The target was an aminotransferase from Xanthomonadales.

Target sequence: MMALYWNGRPATLQDLAVPALRNDGHFTTFQLRERAVLGLDLHLQRLDEASRALFGIGLDPDRVRASLRAAVVETGVRDATVRITVVPSALDAQVPLGLLVALSPPAEPGVGPLRLRSFVFQRDTPTIKHVGTFAQFQRQRLAREAGADDALFVDGQGEVVEGSVWNLGLWDGVTVAWPQADALRGTRERLLQAGLAALGVPQAVRPVMLAELDSGMAAFTCNARGQQLIGDVDGRALTVDPGLLALLDRALGTQPRTVVA

Starting nanobody, numbered sequentially: EVQLVESGGGLVQPGGSLRLSCAASGFTFRLEDMSWVRQAPGKGLEWVSYIFFRGSNTNYADSVKGRFTISRDNSKNTLYLQMNSLRAEDTASYYCARDFGSWGILDVWGQGTLVTVSS

Predicted starting complex, target first:
Amino acid sequence: MMALYWNGRPATLQDLAVPALRNDGHFTTFQLRERAVLGLDLHLQRLDEASRALFGIGLDPDRVRASLRAAVVETGVRDATVRITVVPSALDAQVPLGLLVALSPPAEPGVGPLRLRSFVFQRDTPTIKHVGTFAQFQRQRLAREAGADDALFVDGQGEVVEGSVWNLGLWDGVTVAWPQADALRGTRERLLQAGLAALGVPQAVRPVMLAELDSGMAAFTCNARGQQLIGDVDGRALTVDPGLLALLDRALGTQPRTVVA
Amino acid sequence: EVQLVESGGGLVQPGGSLRLSCAASGFTFRLEDMSWVRQAPGKGLEWVSYIFFRGSNTNYADSVKGRFTISRDNSKNTLYLQMNSLRAEDTASYYCARDFGSWGILDVWGQGTLVTVSS
């Protein structure tokens, strides 16, 4: 951990006890590169919407920008992984929502394809990126113990929902298909959707059956860290198409980056 | 107690090679993804390389691709970085870190080992 900032200032132990003991919050994660953030407005909008939905209290995007800027300027970092956690706090009656900005070293995804194990599971309150992440990490650990790399979630009907900490898309060589499910619409997914539209690449949002993930299909994961190809699900091989990653990188290249400081 | 201890740094001429090691203890190393990061004098942290827990999936920063190789030996709880064709701009303190890539958090890292590339 390079730095922890609470409400725009270096965090104390008392500040950190709030998110550590009150597991009633939500967050966003992104990469800071040359002090700029891809899709910053989408991250800020998600934090405000989740705060309104969970706590009945909006979260002013200018307050979040100021807290992030303070952390970046005071530490002097240019590149970092940023997590912003929002949690109710009674430490200051005039600041009912605490902001924890965590800076850690920058990161990128692995290059090689992932091996996935499927689980019948859906997150509680699935459209919010809340801190109730135990079940996601437990299933990731179970997948790794069983010789896979990560967990893919399906509903009781066998429809694909999301991964442990990522969204996914399918590629048939012409059209990108996105699973239609009660899941978080991740910021990277939204950016890729907008970028693919800007490139004129056809897209569909539809139910995706687990059985479709086979040798006739390519697929990828996406989250704030990046994209990775899916090579296998439950021992069934998929098509691994390196040109897909290049297409997704071009799509992201059409999307706005915002300088933070 | 969770610990990461880097070693293998030193002074090397441009074009030379070094191999960094990272000894891990206090956690289940074979189930954790790992990264190398570096910090040049007076500069911020730069991600260098990433490796999956099984060693089968890696990635590198563009500045080091083709010159550096990350690897791991899960039977010895050790992470490695082979650095070839070293350049002056590779001069930095190198840190190994446990990588929770899904959270975007490197939650444990070592004390670092200094690599100096100089004529």

All structures and binding outcomes here were predicted by computation, and none was measured in the laboratory.

Design 1 introduced D33->L and G104->M into the nanobody, and predicted affinity fell sharply. In CDR1, D33 had formed a salt bridge with target R144, which leucine cannot do. In CDR3, G104 had made a backbone hydrogen bond to target S104, where methionine may have been too bulky. The complex could not be modelled reliably, and the starting nanobody remained the baseline.

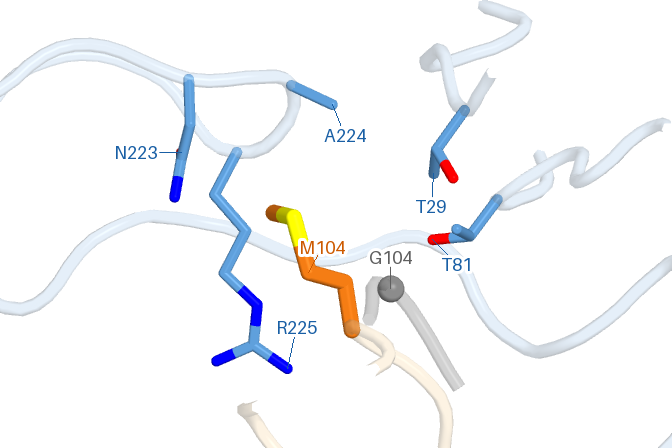
G104->M near target T81 and R225, with the old side chain in gray, the new one in orange and target residues in blue. Each close-up shows one of several predicted models, with close polar atoms joined by dashes; only those that persist from model to model count as bonds in the text.

Design 2, with R30->Y in CDR1 and R54->T in CDR2, left predicted binding essentially unchanged. Y30 made no steady contact in place of the salt bridge to target E145. T54 gave up a salt bridge to target D149 but also removed a positive charge beside target R115, and these effects may have offset each other. Binder G104 lost its hydrogen bond as well. Neither change was kept.

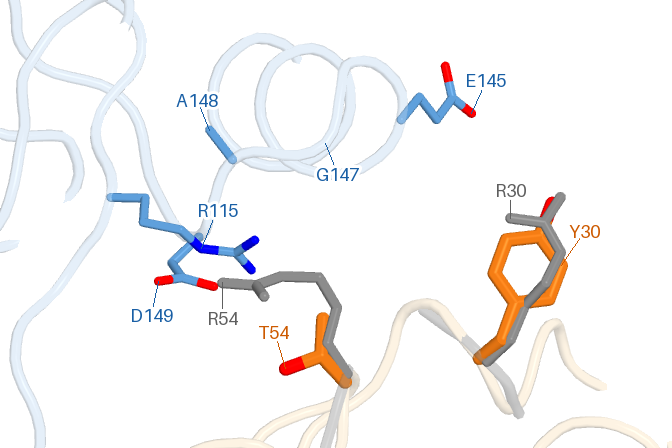
R54->T and R30->Y with target R115, E145 and D149.

Design 3 combined Y50->W and N59->M in CDR2 and was predicted to weaken binding. Y50 had packed against target P109, G110 and R225, while N59 had hydrogen-bonded to the backbone of target P109. Methionine lacks that hydrogen-bonding amide, and tryptophan may have crowded the loop, although no reliable pose emerged to check this. The baseline stood.

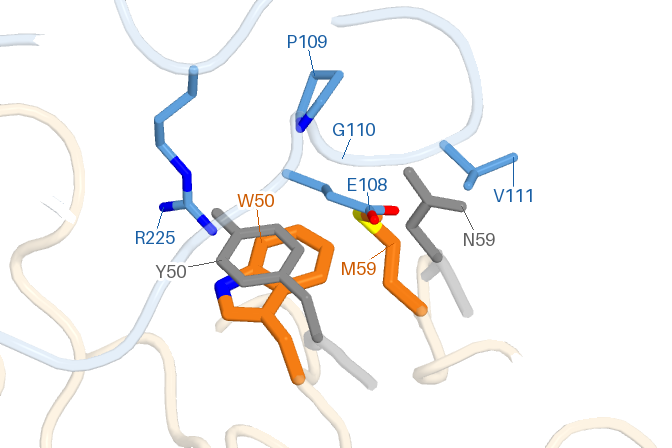
N59->M and Y50->W with target E108 to V111 and R225.

In design 4, R30->Y and N59->A lowered predicted affinity, and the binding mode became uncertain. Alanine could not reach the target P109 backbone as N59 had. Because Y30 had been tolerated in design 2, the loss of N59 was the likelier cause, though it was not tested alone. Both changes were dropped.

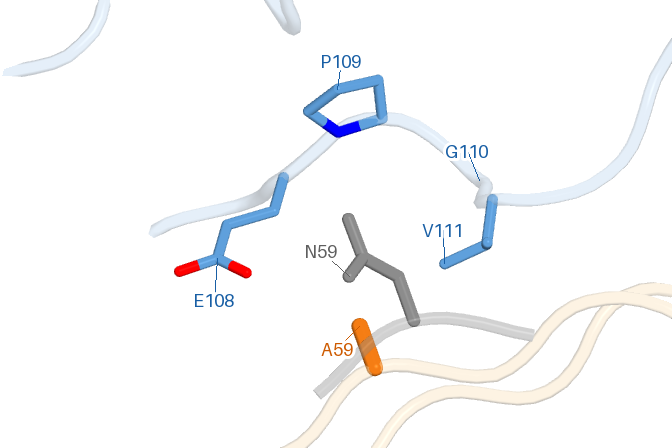
N59->A beside target E108 to V111.

Design 5 carried only I105->R in CDR3, which was predicted to be harmful. I105 had lightly touched target T81, R83 and S104, all on strands. Arginine gave no dependable pose, possibly because it brought a positive charge near target R83, and it was not retained.

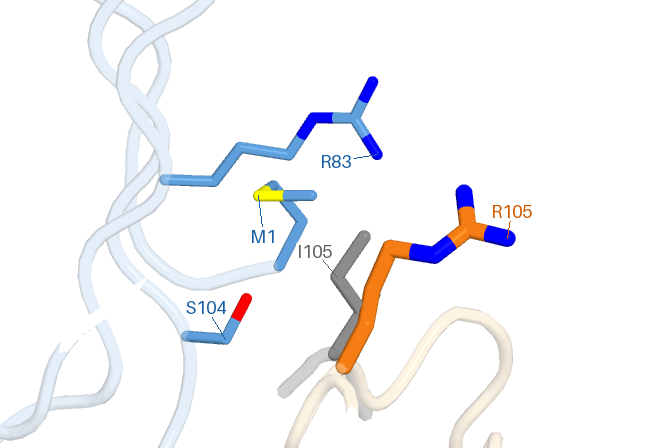
I105->R with target M1, R83 and S104.

Design 6 paired G101->N with I105->W in CDR3, and predicted affinity rose. G101 had only grazed target R225, whereas N101 packed against target F137 on a helix. W105 lay against target M2, A102 and S104, suggesting that a broad, uncharged ring covered these strands better than isoleucine. Binder G104 lost its hydrogen bond to target S104. The two changes, whose effects were not separated, formed the new baseline.

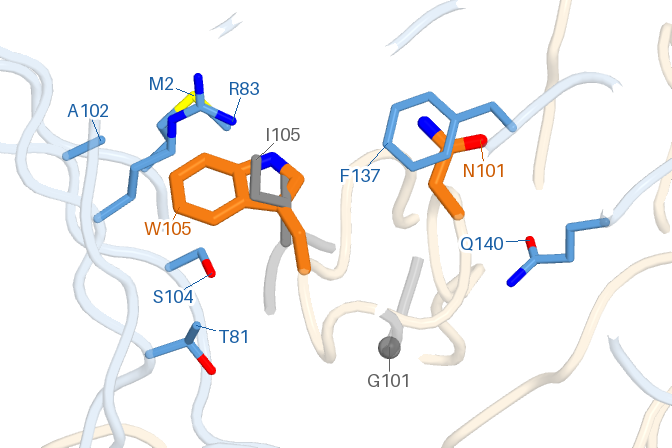
I105->W and G101->N with target M2, A102, S104 and F137.

For design 7, D33->G and Y50->E were predicted to weaken binding greatly. Glycine removed the salt bridge to target R144. Glutamate replaced the ring that had rested on target P109 and G110, perhaps adding repulsion from target E108. No credible complex was obtained, and design 6 remained the baseline.

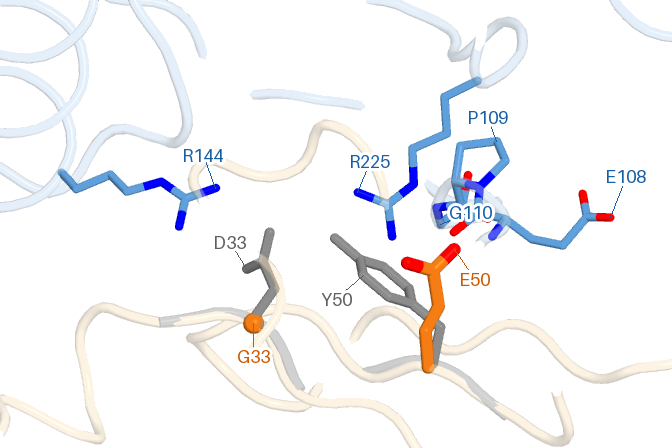
Y50->E and D33->G laid onto the earlier design's pose, with target E108, P109, G110 and R144.

Design 8 made L31->Y in CDR1 with F52->K and F53->Y in CDR2, and predicted affinity declined. L31 had contacted target R144 and E145, F52 had packed on target L114 and D149, and F53 on target R144 and D149. Added bulk or polarity may have disturbed this patch, but the pose was too uncertain to say. None of the changes was kept.

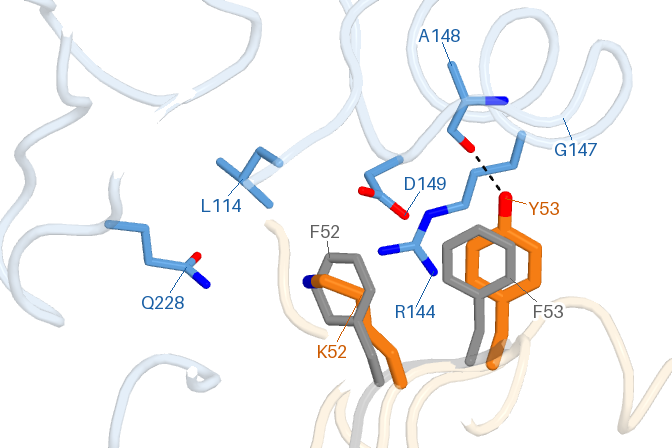
F53->Y and F52->K with target L114, R144 and D149.

Design 9, comprising F53->R, T58->M and W105->L, showed a large fall in predicted affinity and no reliable pose. Arginine put a like charge where F53 had packed on target R144, and leucine offered the target strands less surface than W105. T58, in CDR2, had only brushed target V111. The cause could not be isolated, and the baseline was unchanged.

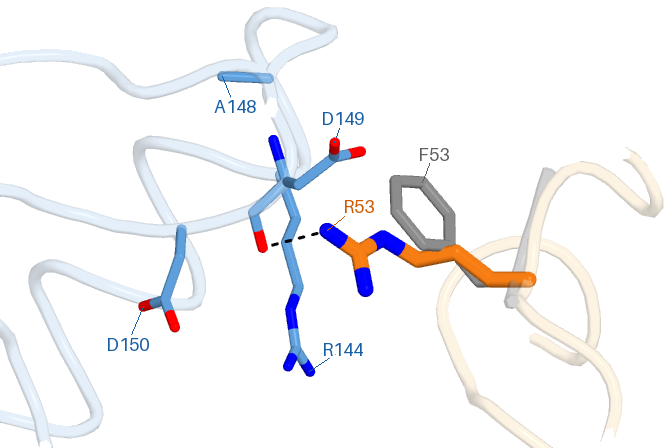
F53->R with target R144, D149 and D150.

The CDR2 changes N57->S and N59->Y in design 10 were predicted to be harmful. S57 hydrogen-bonded to the backbone of target V111 instead of G112, and Y59 packed on target E108 without the bond to P109. Binder G104 regained its bond to target S104, but binder L45, W47 and Y50 lost packing on target P105, E108 and P109, respectively. The hold on this loop appeared to have loosened, and the pair was discarded.

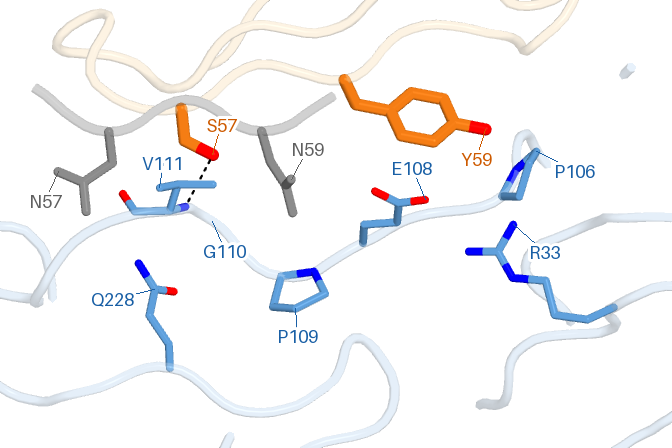
N57->S and N59->Y with target P106 and E108 to V111.

Design 11 contained L31->A alone and was predicted to strengthen binding. L31 had packed on target R144 and E145 and made a backbone hydrogen bond to the former, whereas A31 only grazed that arginine. Framework W109 of the binder gained packing on target M2, but the contacts did not clearly explain the improvement. This became the baseline.

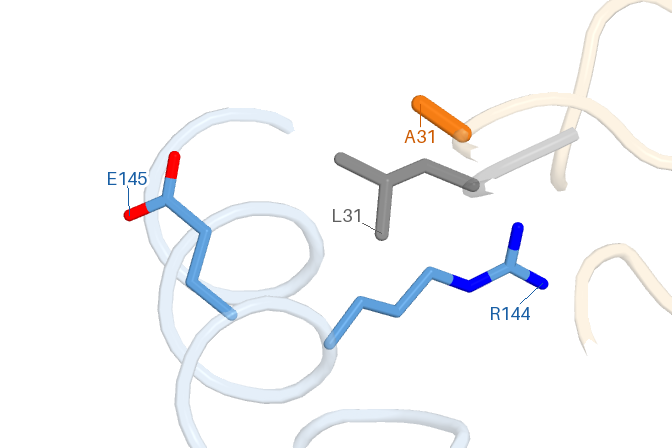
L31->A with target R144 and E145.

In design 12, the single change Y50->A sharply reduced predicted affinity. Tyrosine had packed on target P109 and G110, and alanine made no lasting contact. Aromatic rings pack well against proline and the exposed backbone of glycine, so this cover was probably important. Y50 was retained.

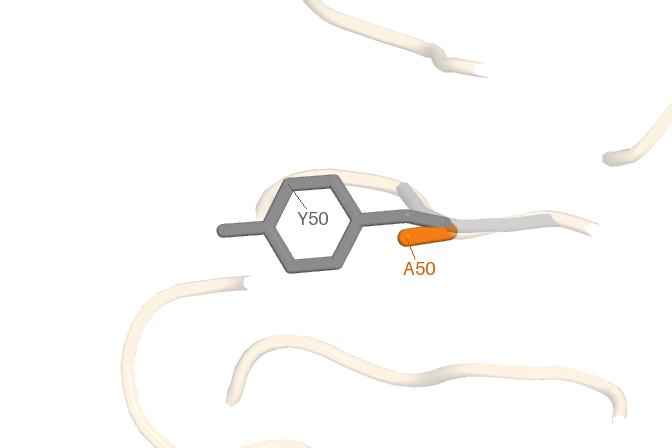
Y50->A with the old binder laid onto the new pose, where no target residue is close enough to be drawn.

Design 13 brought together F53->E, G104->R and L106->I, and predicted binding was much weaker. F53 had packed on target R144, G104 had made a backbone hydrogen bond to target T81, and L106 in CDR3 had rested on target P105. No pose could be assigned with confidence. Like methionine earlier, arginine may not have fitted at binder position 104, though neither was tested alone. Design 11 remained the baseline.

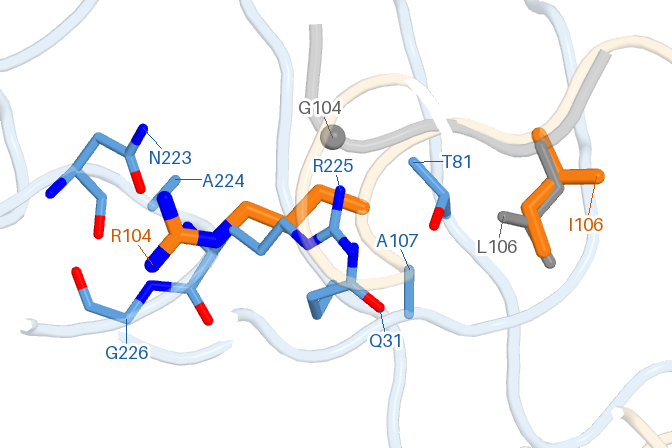
G104->R and L106->I laid onto the earlier design's pose, with target T81, A107 and R225.

With S102->A and L106->V in CDR3, design 14 gained predicted affinity. A102 exchanged serine's hydrogen bond to target Q140 and packing on target V165 for packing on target F137. V106 stayed on target P105 and added a backbone hydrogen bond to target S104. Binder N101 and W103 gained hydrogen bonds to target R225 and R83, respectively, while binder W103, G104 and W109 lost contacts with target F27, T81 and M2. The smaller side chains may have let CDR3 settle differently, and both were carried forward.

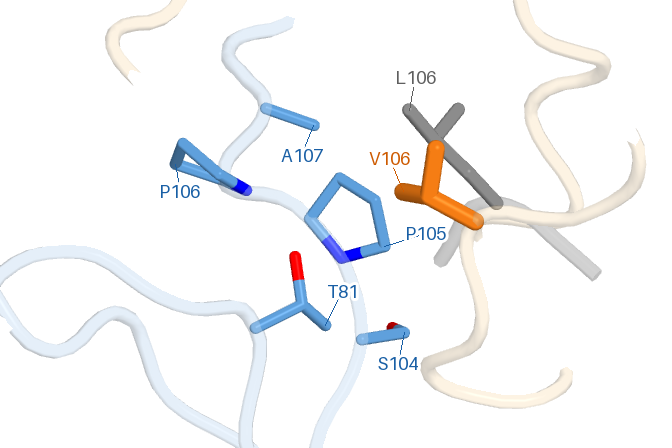
L106->V with target T81, S104 and P105.

Design 15 added F52->L in CDR2 and D99->E and W103->E in CDR3, which together were predicted to be helpful. L52 kept the packing on target D149 but not L114, and E99 preserved the salt bridge to target R225. E103 packed on target V165, giving up tryptophan's contacts with target R83 and F137. Binder N101 moved from target R225 back to F137, while binder A102 left that ring and made a backbone hydrogen bond to target R225. These exchanges offered no clear reason for the gain. All three changes entered the baseline.

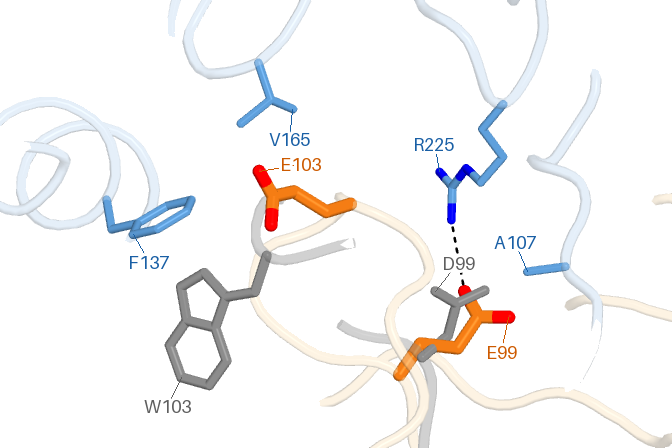
W103->E and D99->E with the old binder laid onto the new pose, showing target F137, V165 and R225.

Design 16 introduced D33->E, R54->E and N59->E, and predicted affinity dropped steeply, with no trustworthy pose. E33 kept the charge that had paired with target R144 but lengthened its reach. E54 reversed the charge facing target D149, and E59 could not donate asparagine's hydrogen bond to the target P109 backbone. Any of these could have contributed, and none was kept.

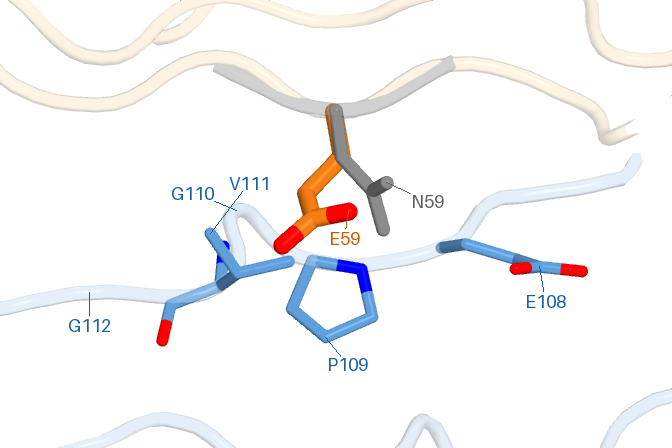
N59->E laid onto the earlier design's pose, with target E108 to G112.

Design 15 was the best overall, with a confidently modelled interface and predicted binding far stronger than at the start. It carried L31->A, F52->L, D99->E, G101->N, S102->A, W103->E, I105->W and L106->V.

Final sequence: EVQLVESGGGLVQPGGSLRLSCAASGFTFRAEDMSWVRQAPGKGLEWVSYILFRGSNTNYADSVKGRFTISRDNSKNTLYLQMNSLRAEDTASYYCAREFNAEGWVDVWGQGTLVTVSS

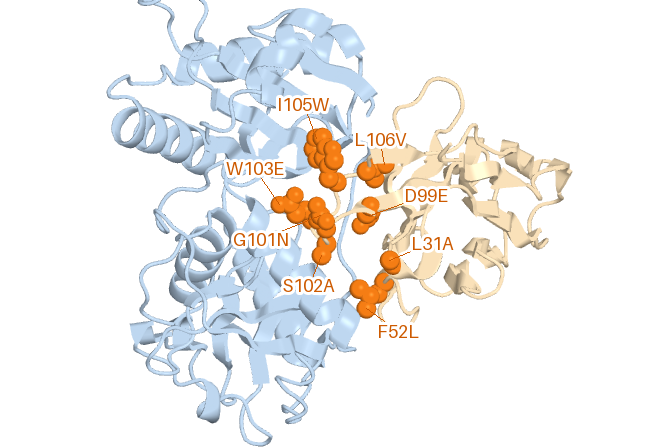
The final complex, with the target in pale blue, the binder in pale orange and side chains that differ from the start as orange spheres.

The predictions favored a binder that covered the target loop from P105 to G112, with hydrophobic packing from binder L45, W47, V106 and W109, tyrosine at 50, and asparagines at 57 and 59 bonding to the loop's backbone. The best design also had acidic residues at binder 33 and 99 facing target R144 and R225, phenylalanine at 53 against target R144 and D149, and tryptophan at 105 across the target strands. Alanine was preferred to leucine at binder 31, and small side chains at 102 and 106 were favored as a pair. The clearest changes to avoid were alanine at 50 and arginine at 105, each predicted to be harmful on its own. Every design that replaced binder D33, F53, N59 or G104 also lost predicted affinity, though always alongside other changes.